# Reading the interface of a minibinder for a DUF2203 protein

The target is a bacterial protein of the DUF2203 family, or possibly one domain of it. The site combines a largely hydrophobic helical surface with a neighbouring strand and loops. The binder is a helical protein of 80 residues.

Target sequence: MNYQHTIHFTLEAANDKLDNIKADIEEMMNLKRKLDQKGFDVYSHSYLGGSGPNGQGAFPEEMEGLINILRRLNDDGVIVKGIDRGLVDFPHLRNNGEEVYLCWKYGEGDINWWHTIPDGFSGRRNISEL

Starting binder: DEEKDKRYKKKAEKLEAELKKKLKELLEKFKGKKLDERSQPVYDMAKKYLENADEAGIQLDIIRFIIFELFFLLQLKSQQ

Co-folded model of the target and the binder:
Amino acid sequence: MNYQHTIHFTLEAANDKLDNIKADIEEMMNLKRKLDQKGFDVYSHSYLGGSGPNGQGAFPEEMEGLINILRRLNDDGVIVKGIDRGLVDFPHLRNNGEEVYLCWKYGEGDINWWHTIPDGFSGRRNISEL
Amino acid sequence: DEEKDKRYKKKAEKLEAELKKKLKELLEKFKGKKLDERSQPVYDMAKKYLENADEAGIQLDIIRFIIFELFFLLQLKSQQ
């Protein structure tokens, strides 16, 4: 019983959750685009050794909005794997007891893919193999 | 082009390792300490995402924003 996650979704529950969070995922992507347009970049930030414009301090509105969305998704058990692409995973227990991720990328409709935790997005398998 | 792509990949991997190290250092500073209601959920989320950091590149964006939120919260606290 050494699961990595405490919240697991059935496929049906994950699709229901997805319907409820699609607007949040769109806003997450939008806020990231706005931060990018303002030149905000972690790699350029002076705290991390960069010399970019991030050293001026706060981007509290877009940054706070983005973090609030990430927190809400995390509290629901939804794992954001990529902000720019709207990539999320839903922990799931297969009938054989294996813990996996149901995987969805913005634009894909209902959930059609899953992968093992070590395989990641590049190792996605069709839901017919679940 | 392949040599250029390999150099970009290694540079990205180095930056990812540095960000993960900084997140681990931040988490260690607060290990066992009582955080306020704004900081505790961000700390718990950071810990969970660090545990899931097996997908190169994708989780880096999340780690970036978590680090900045923790840093932002620390600066607000230090201004008090």

All structures and binding effects here are computational predictions, with no laboratory measurement behind them.

Initially, the binder's second helix lies against target R71 and N74, the following loop rests on target K81, and the third helix covers target M63, L66 and I83. Each variant is made from, and compared with, the best design so far, called the reference.

## Variant 1

After G to D at position 57 and F to A at position 71, the binder is predicted to hold on far more tightly than the starting design.

Binder G57 has no steady contact. D57 packs on target K81, L87, G120 and F121 and hydrogen-bonds to the F121 backbone, despite the like charge of target D89 nearby. Binder A56 and Q59 also gain hydrogen bonds, while A71 gives up the phenylalanine's packing on target Y47. Better loop anchoring probably explains the gain, though neither mutation is isolated. Both carry forward.

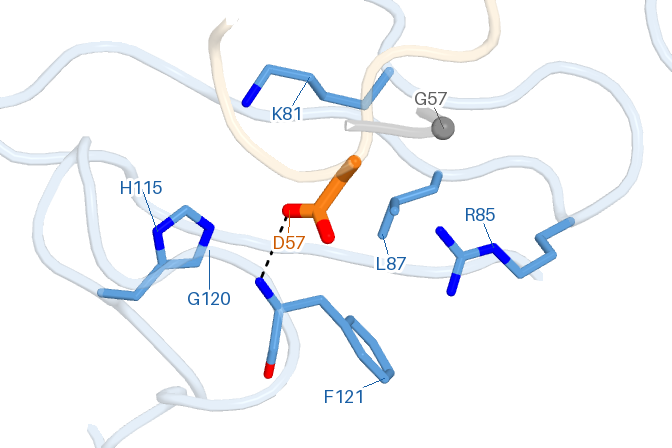
G57D near target K81, L87 and F121, with the old binder laid onto the new pose, the old side chain gray, the new one orange and target residues blue. Dashes in these pictures mark polar contacts in a single prediction; some don't hold up in repeat predictions, and the text doesn't count them.

## Variant 2

Combining K to E at position 48, I to A at position 58 and F to Y at position 65 severely impairs predicted binding.

The complex cannot be modelled with confidence. In the reference, binder K48 only grazes the target, I58 rests on target K81, and F65 sits among target K32, V42, M63, L66 and I83. A hydroxyl may be costly in that mostly greasy pocket, and shortening I58 may weaken the loop's support. The reference stays.

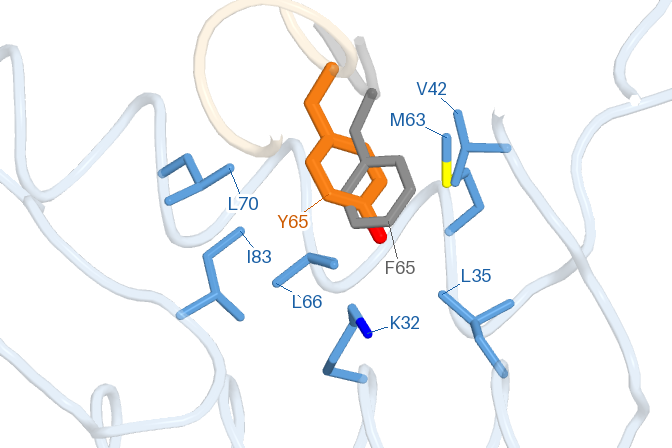
F65Y among target V42, M63, L66 and I83.

## Variant 3

With E to K at position 55 and A to S at position 56, the model reckons this a far weaker binder.

Binder E55 hydrogen-bonds to target Q4 and Y101 and forms a salt bridge with target K81. K55 makes only glancing contacts, and S56 lacks the alanine's backbone bond to K81. The pose shifts, and binder D57 loses packing. Leaving K81 without this acidic partner is a plausible cause. Neither mutation is kept.

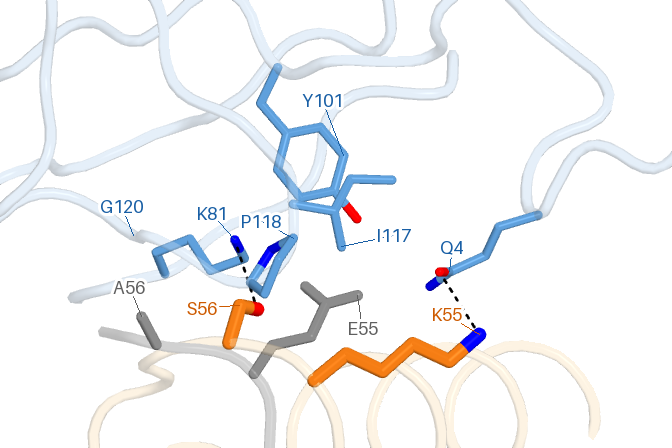
E55K and A56S near target Q4, K81 and Y101.

## Variant 4

Next come R to L at position 38, D to S at position 57 and Q to M at position 59. The prediction is greatly reduced binding.

No reliable pose emerges. Binder R38 has no steady contact in the reference, but D57 bonds to target F121, and Q59 to target K81, I83 and D84. Methionine cannot replace an amide's hydrogen bonds, so the loop probably loses anchorage. The reference stands.

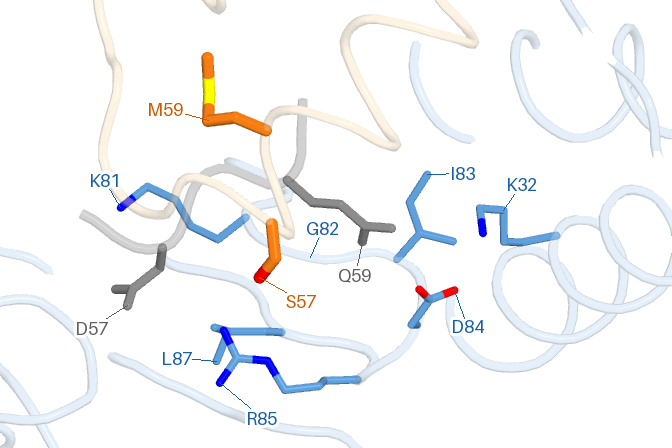
D57S and Q59M near target K81, I83 and D84, with the variant laid onto the earlier design's pose.

## Variant 5

After F to L at position 65 and F to Q at position 68, the modelled binder grips more tightly than the reference.

Binder L65 keeps target M63 and L66 and picks up F40, giving up K32, V42 and I83. Binder Q68 retains only target F40 and M63 from the ring's broad footprint. These contacts do not explain the gain, though smaller side chains may let the helix settle more comfortably. This becomes the reference.

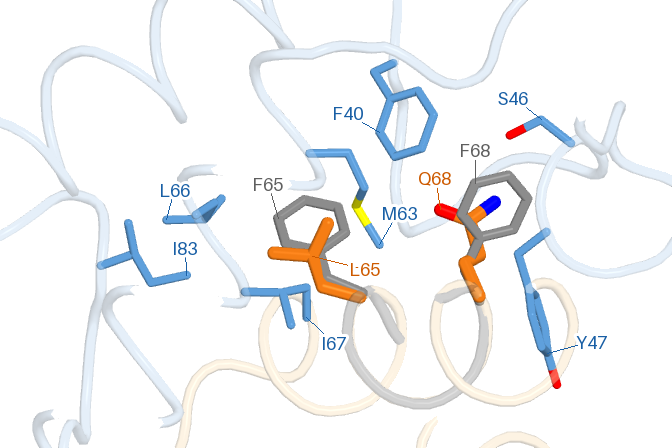
F65L and F68Q near target F40, M63 and L66.

## Variant 6

Together, L to S at position 19, K to R at position 22 and R to A at position 64 impair predicted binding.

Binder positions 19 and 22 have no steady target contact before or after. A64 still packs on target V42, as the arginine does, and adds Y43. Elsewhere contacts are traded, with binder Q59 losing its bond to the target D84 backbone. The cause is unclear; serine might destabilize the first helix. None is kept.

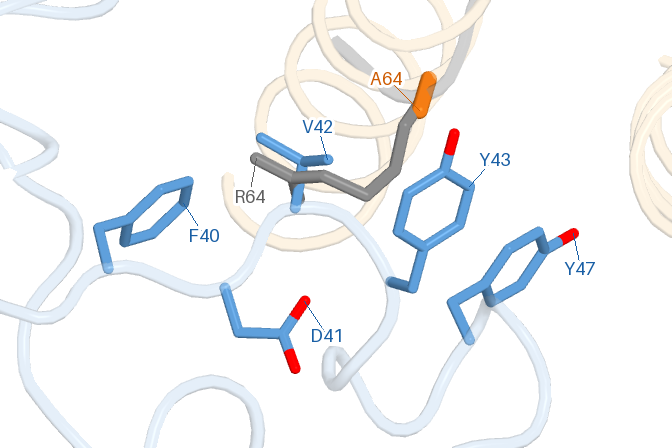
R64A beside target V42 and Y43.

## Variant 7

The variant with R to I at position 38 and K to A at position 48 is, by calculation, a much weaker binder.

In this reference, binder R38 forms a salt bridge with target E64, which isoleucine cannot make. Position 48 merely brushes target N74 with either side chain. The lost charge pair is the more visible suspect, but it is not isolated. The reference is unchanged.

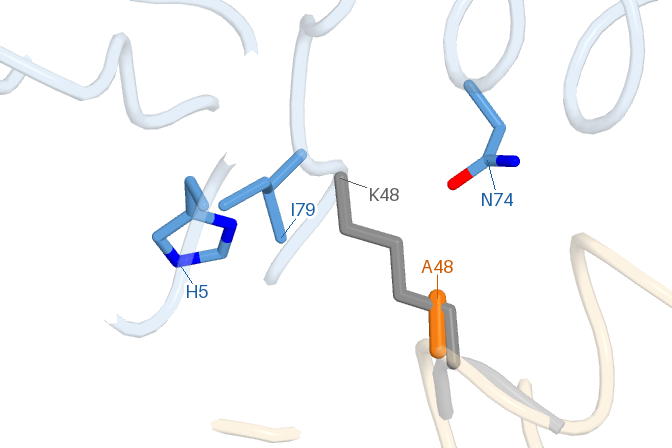
K48A near target H5, N74 and I79.

## Variant 8

Here we have I to R at position 58, R to H at position 64 and F to L at position 72. Predicted binding drops steeply.

Binder H64 adds hydrogen bonds to the backbone of target V42 and Y43, and L72 keeps the packing on target F59. However, R58 hardly reaches target K81, and binder Q59 loses its bonds to the K81 and I83 backbone. Placing a positive charge beside that lysine may unsettle the loop. The variant is dropped.

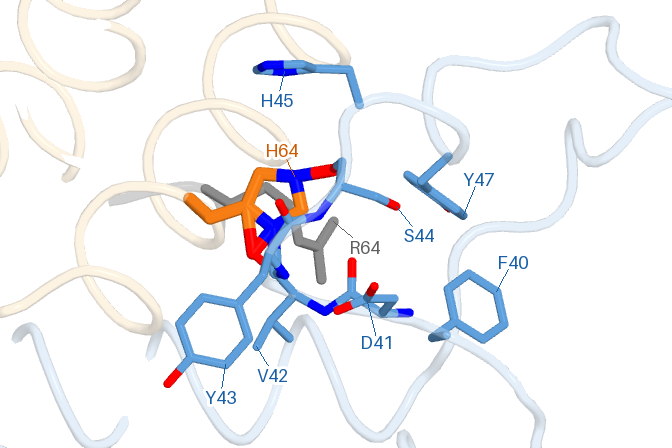
R64H beside target V42 and Y43.

## Variant 9

After E to K at position 55 and Q to E at position 68, the binder is expected to hold far more loosely.

Binder K55 keeps a hydrogen bond to target Q4 but loses Y101 and the K81 salt bridge, and binder D57 again loses packing. E68 trades target F40 for Y47 and F59 while staying on M63, putting a charge on a hydrophobic surface. Either could hurt, and neither carries forward.

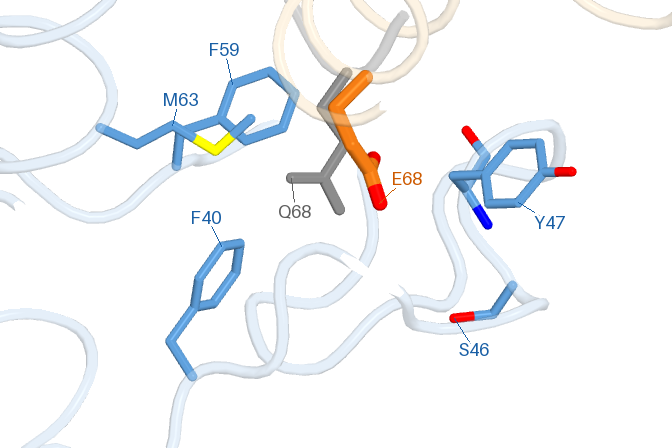
Q68E near target F40, Y47, F59 and M63.

## Variant 10

Introducing L to G at position 19, I to L at position 66 and E to R at position 69 strongly impairs computed binding.

Binder R69 keeps target I67 and adds F59 and a salt bridge with target E64. Position 66 still just grazes I67. Position 19 remains without steady contact, but glycine may loosen its helix, and binder Q59 loses two bonds to the target backbone. The new salt bridge evidently does not compensate, and the reference stays.

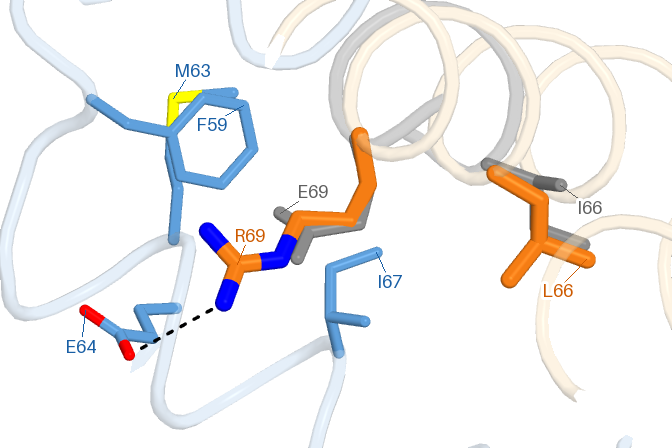
E69R and I66L near target F59, E64 and I67.

## Variant 11

With P to W at position 41 and Q to H at position 75, the model sees a far weaker binder.

In the reference, binder P41 packs on target R71, and Q75 only skims target G52. The variant has no trustworthy pose, so crowding by the bulky tryptophan remains a guess. It is set aside.

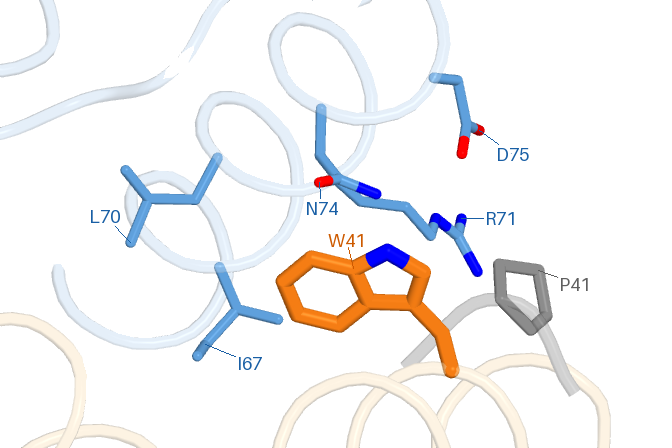
P41W near target I67, R71 and N74.

## Variant 12

For P to T at position 41 and I to V at position 58, the forecast is much reduced binding.

Binder T41 preserves the packing on target R71 and adds a hydrogen bond. V58, one carbon shorter than isoleucine, loses steady contact with target K81, and binder Q59 loses its bond to the target D84 backbone. The loop seems to need isoleucine's reach, though losing the proline could also matter. Neither is kept.

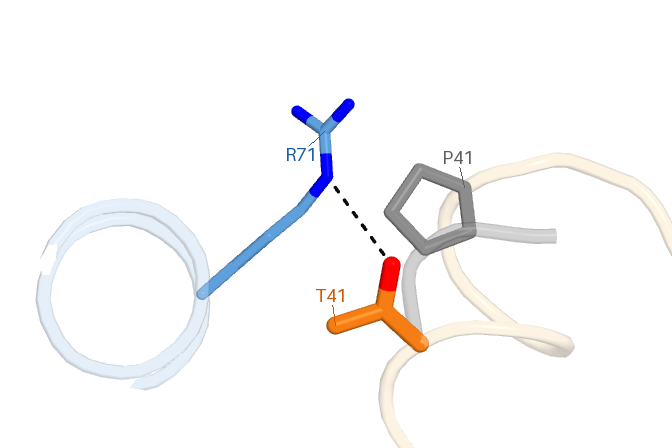
P41T beside target R71.

## Variant 13

After D to N at position 57 and I to F at position 66, the predicted hold is much looser.

Binder F66 packs on target I67, which the isoleucine only brushes. N57, however, loses the aspartate's packing and its bond to the target F121 backbone. The two residues are similar in shape, so negative charge may help hold this position near target K81. The reference stands.

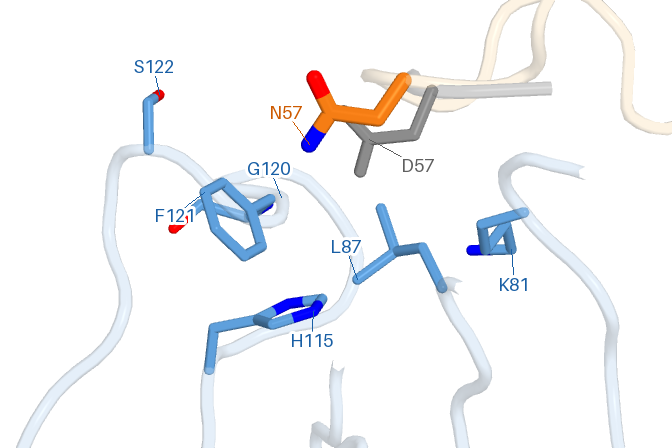
D57N near target K81, G120 and F121.

## Variant 14

Pairing D to T at position 57 with F to M at position 72 sharply impairs modelled binding.

These mutations remove the aspartate lying against target K81 and F121 and the ring resting on target F59, and no dependable pose results. Serine, asparagine and threonine at binder position 57 all accompany large predicted losses, which suggests aspartate matters, although none appears alone. The variant is dropped.

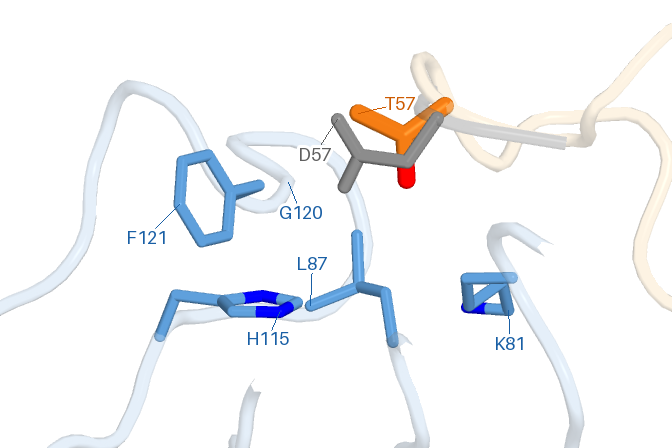
D57T near target K81, L87 and F121.

## Variant 15

With N to E at position 52, E to K at position 55 and Q to K at position 75, the model reckons this a stronger binder than the reference.

Binder N52 only hydrogen-bonds to target Q4. E52 keeps that bond, adds one to target Y101, packs on I79 and forms a salt bridge with K81. It thus takes over much of the role of binder E55, one helical turn away. K55 makes only glancing contacts, K75 has no steady ones, and binder D57 loses some packing.

Lysine at 55 also appears in variants 3 and 9, where no glutamate replaces the lost one. I infer that this pocket needs an acid, which either position can supply. All three mutations carry forward.

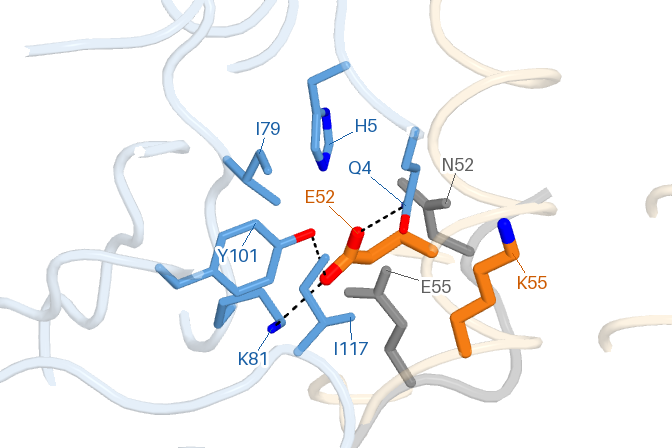
N52E and E55K near target Q4, K81 and Y101.

## Variant 16

Now take E to S at position 2 and E to K at position 18. Predicted binding is essentially unchanged.

Both lie in the binder's first helix and have no steady target contact before or after, consistent with the neutral result. The reference stays.

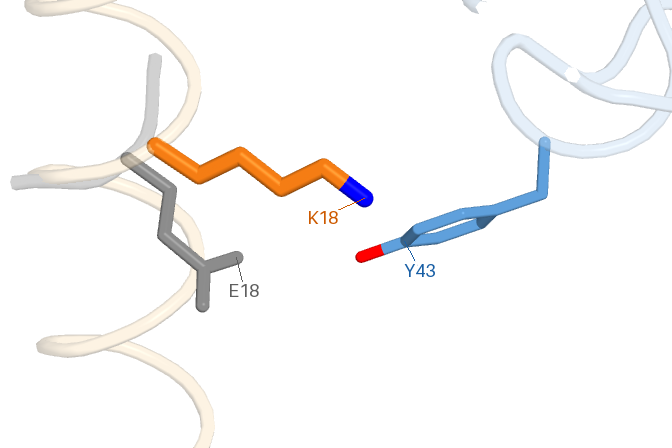
E18K, shown with target Y43.

## Variant 17

After K to A at position 55, I to F at position 62 and E to H at position 69, the binder is predicted to hold far more loosely.

The model finds no convincing pose. In the reference, binder K55 is peripheral, E69 packs on target I67, and I62 fits against target V80, K81 and I83. A ring at 62 may push the binder off that strand, but the other mutations could contribute. None is kept.

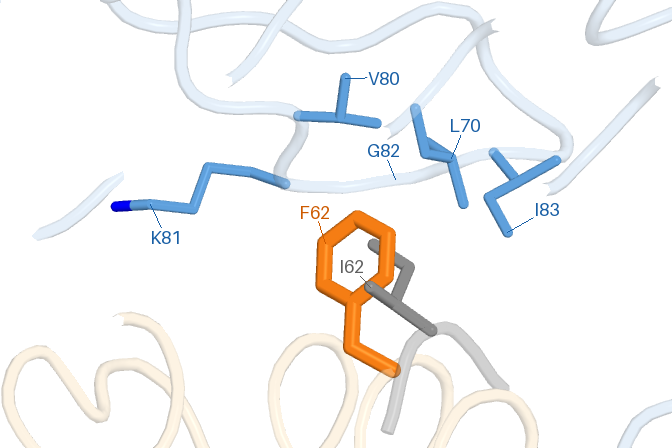
I62F near target V80, K81 and I83.

## The best design and what the target wants

Variant 15 is the best overall, with a confidently modelled interface and far better predicted binding than the start. It carries the mutations of variants 1, 5 and 15.

Final binder: DEEKDKRYKKKAEKLEAELKKKLKELLEKFKGKKLDERSQPVYDMAKKYLEEADKADIQLDIIRLIIQELAFLLKLKSQQ

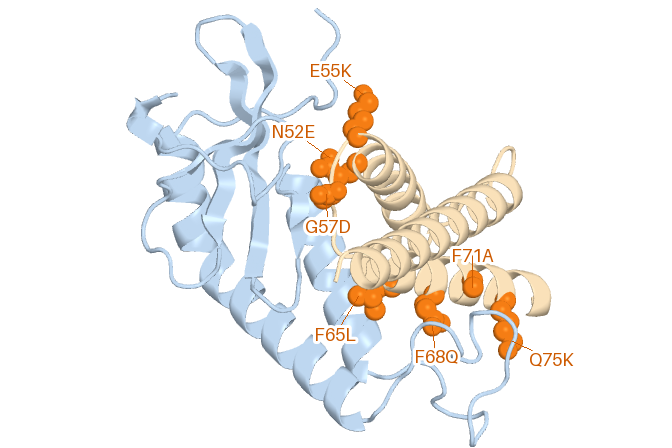
The final complex, with the target pale blue, the binder pale orange and side chains that differ from the start as orange spheres.

The predictions favor a binder organized around target K81. They favor glutamate at binder position 52, or alternatively 55, to pair with that lysine and bond to target Q4 and Y101. In the loop they favor aspartate at 57, although its final contact is through the backbone, isoleucine at 58 to pack on K81, and glutamine at 59 to bond to target I83 and D84.

Along the third helix, they favor moderate bulk: binder I62 against target V80 and I83, and L65 and Q68 around target M63, with binder F72 resting on target F59. On the second helix, compact P41 and hydrophobic M45 cover target R71, while binder Y49 bonds to the target V80 backbone.

The predictions argue against leaving the K81 pocket without a glutamate, shortening or charging binder position 58, adding bulk at 41 or 62, or putting serine or glycine at 19. Because the mutations come in groups, these assignments remain inferences. The recurring pattern is that new contacts elsewhere do not make up for a loosened grip around K81.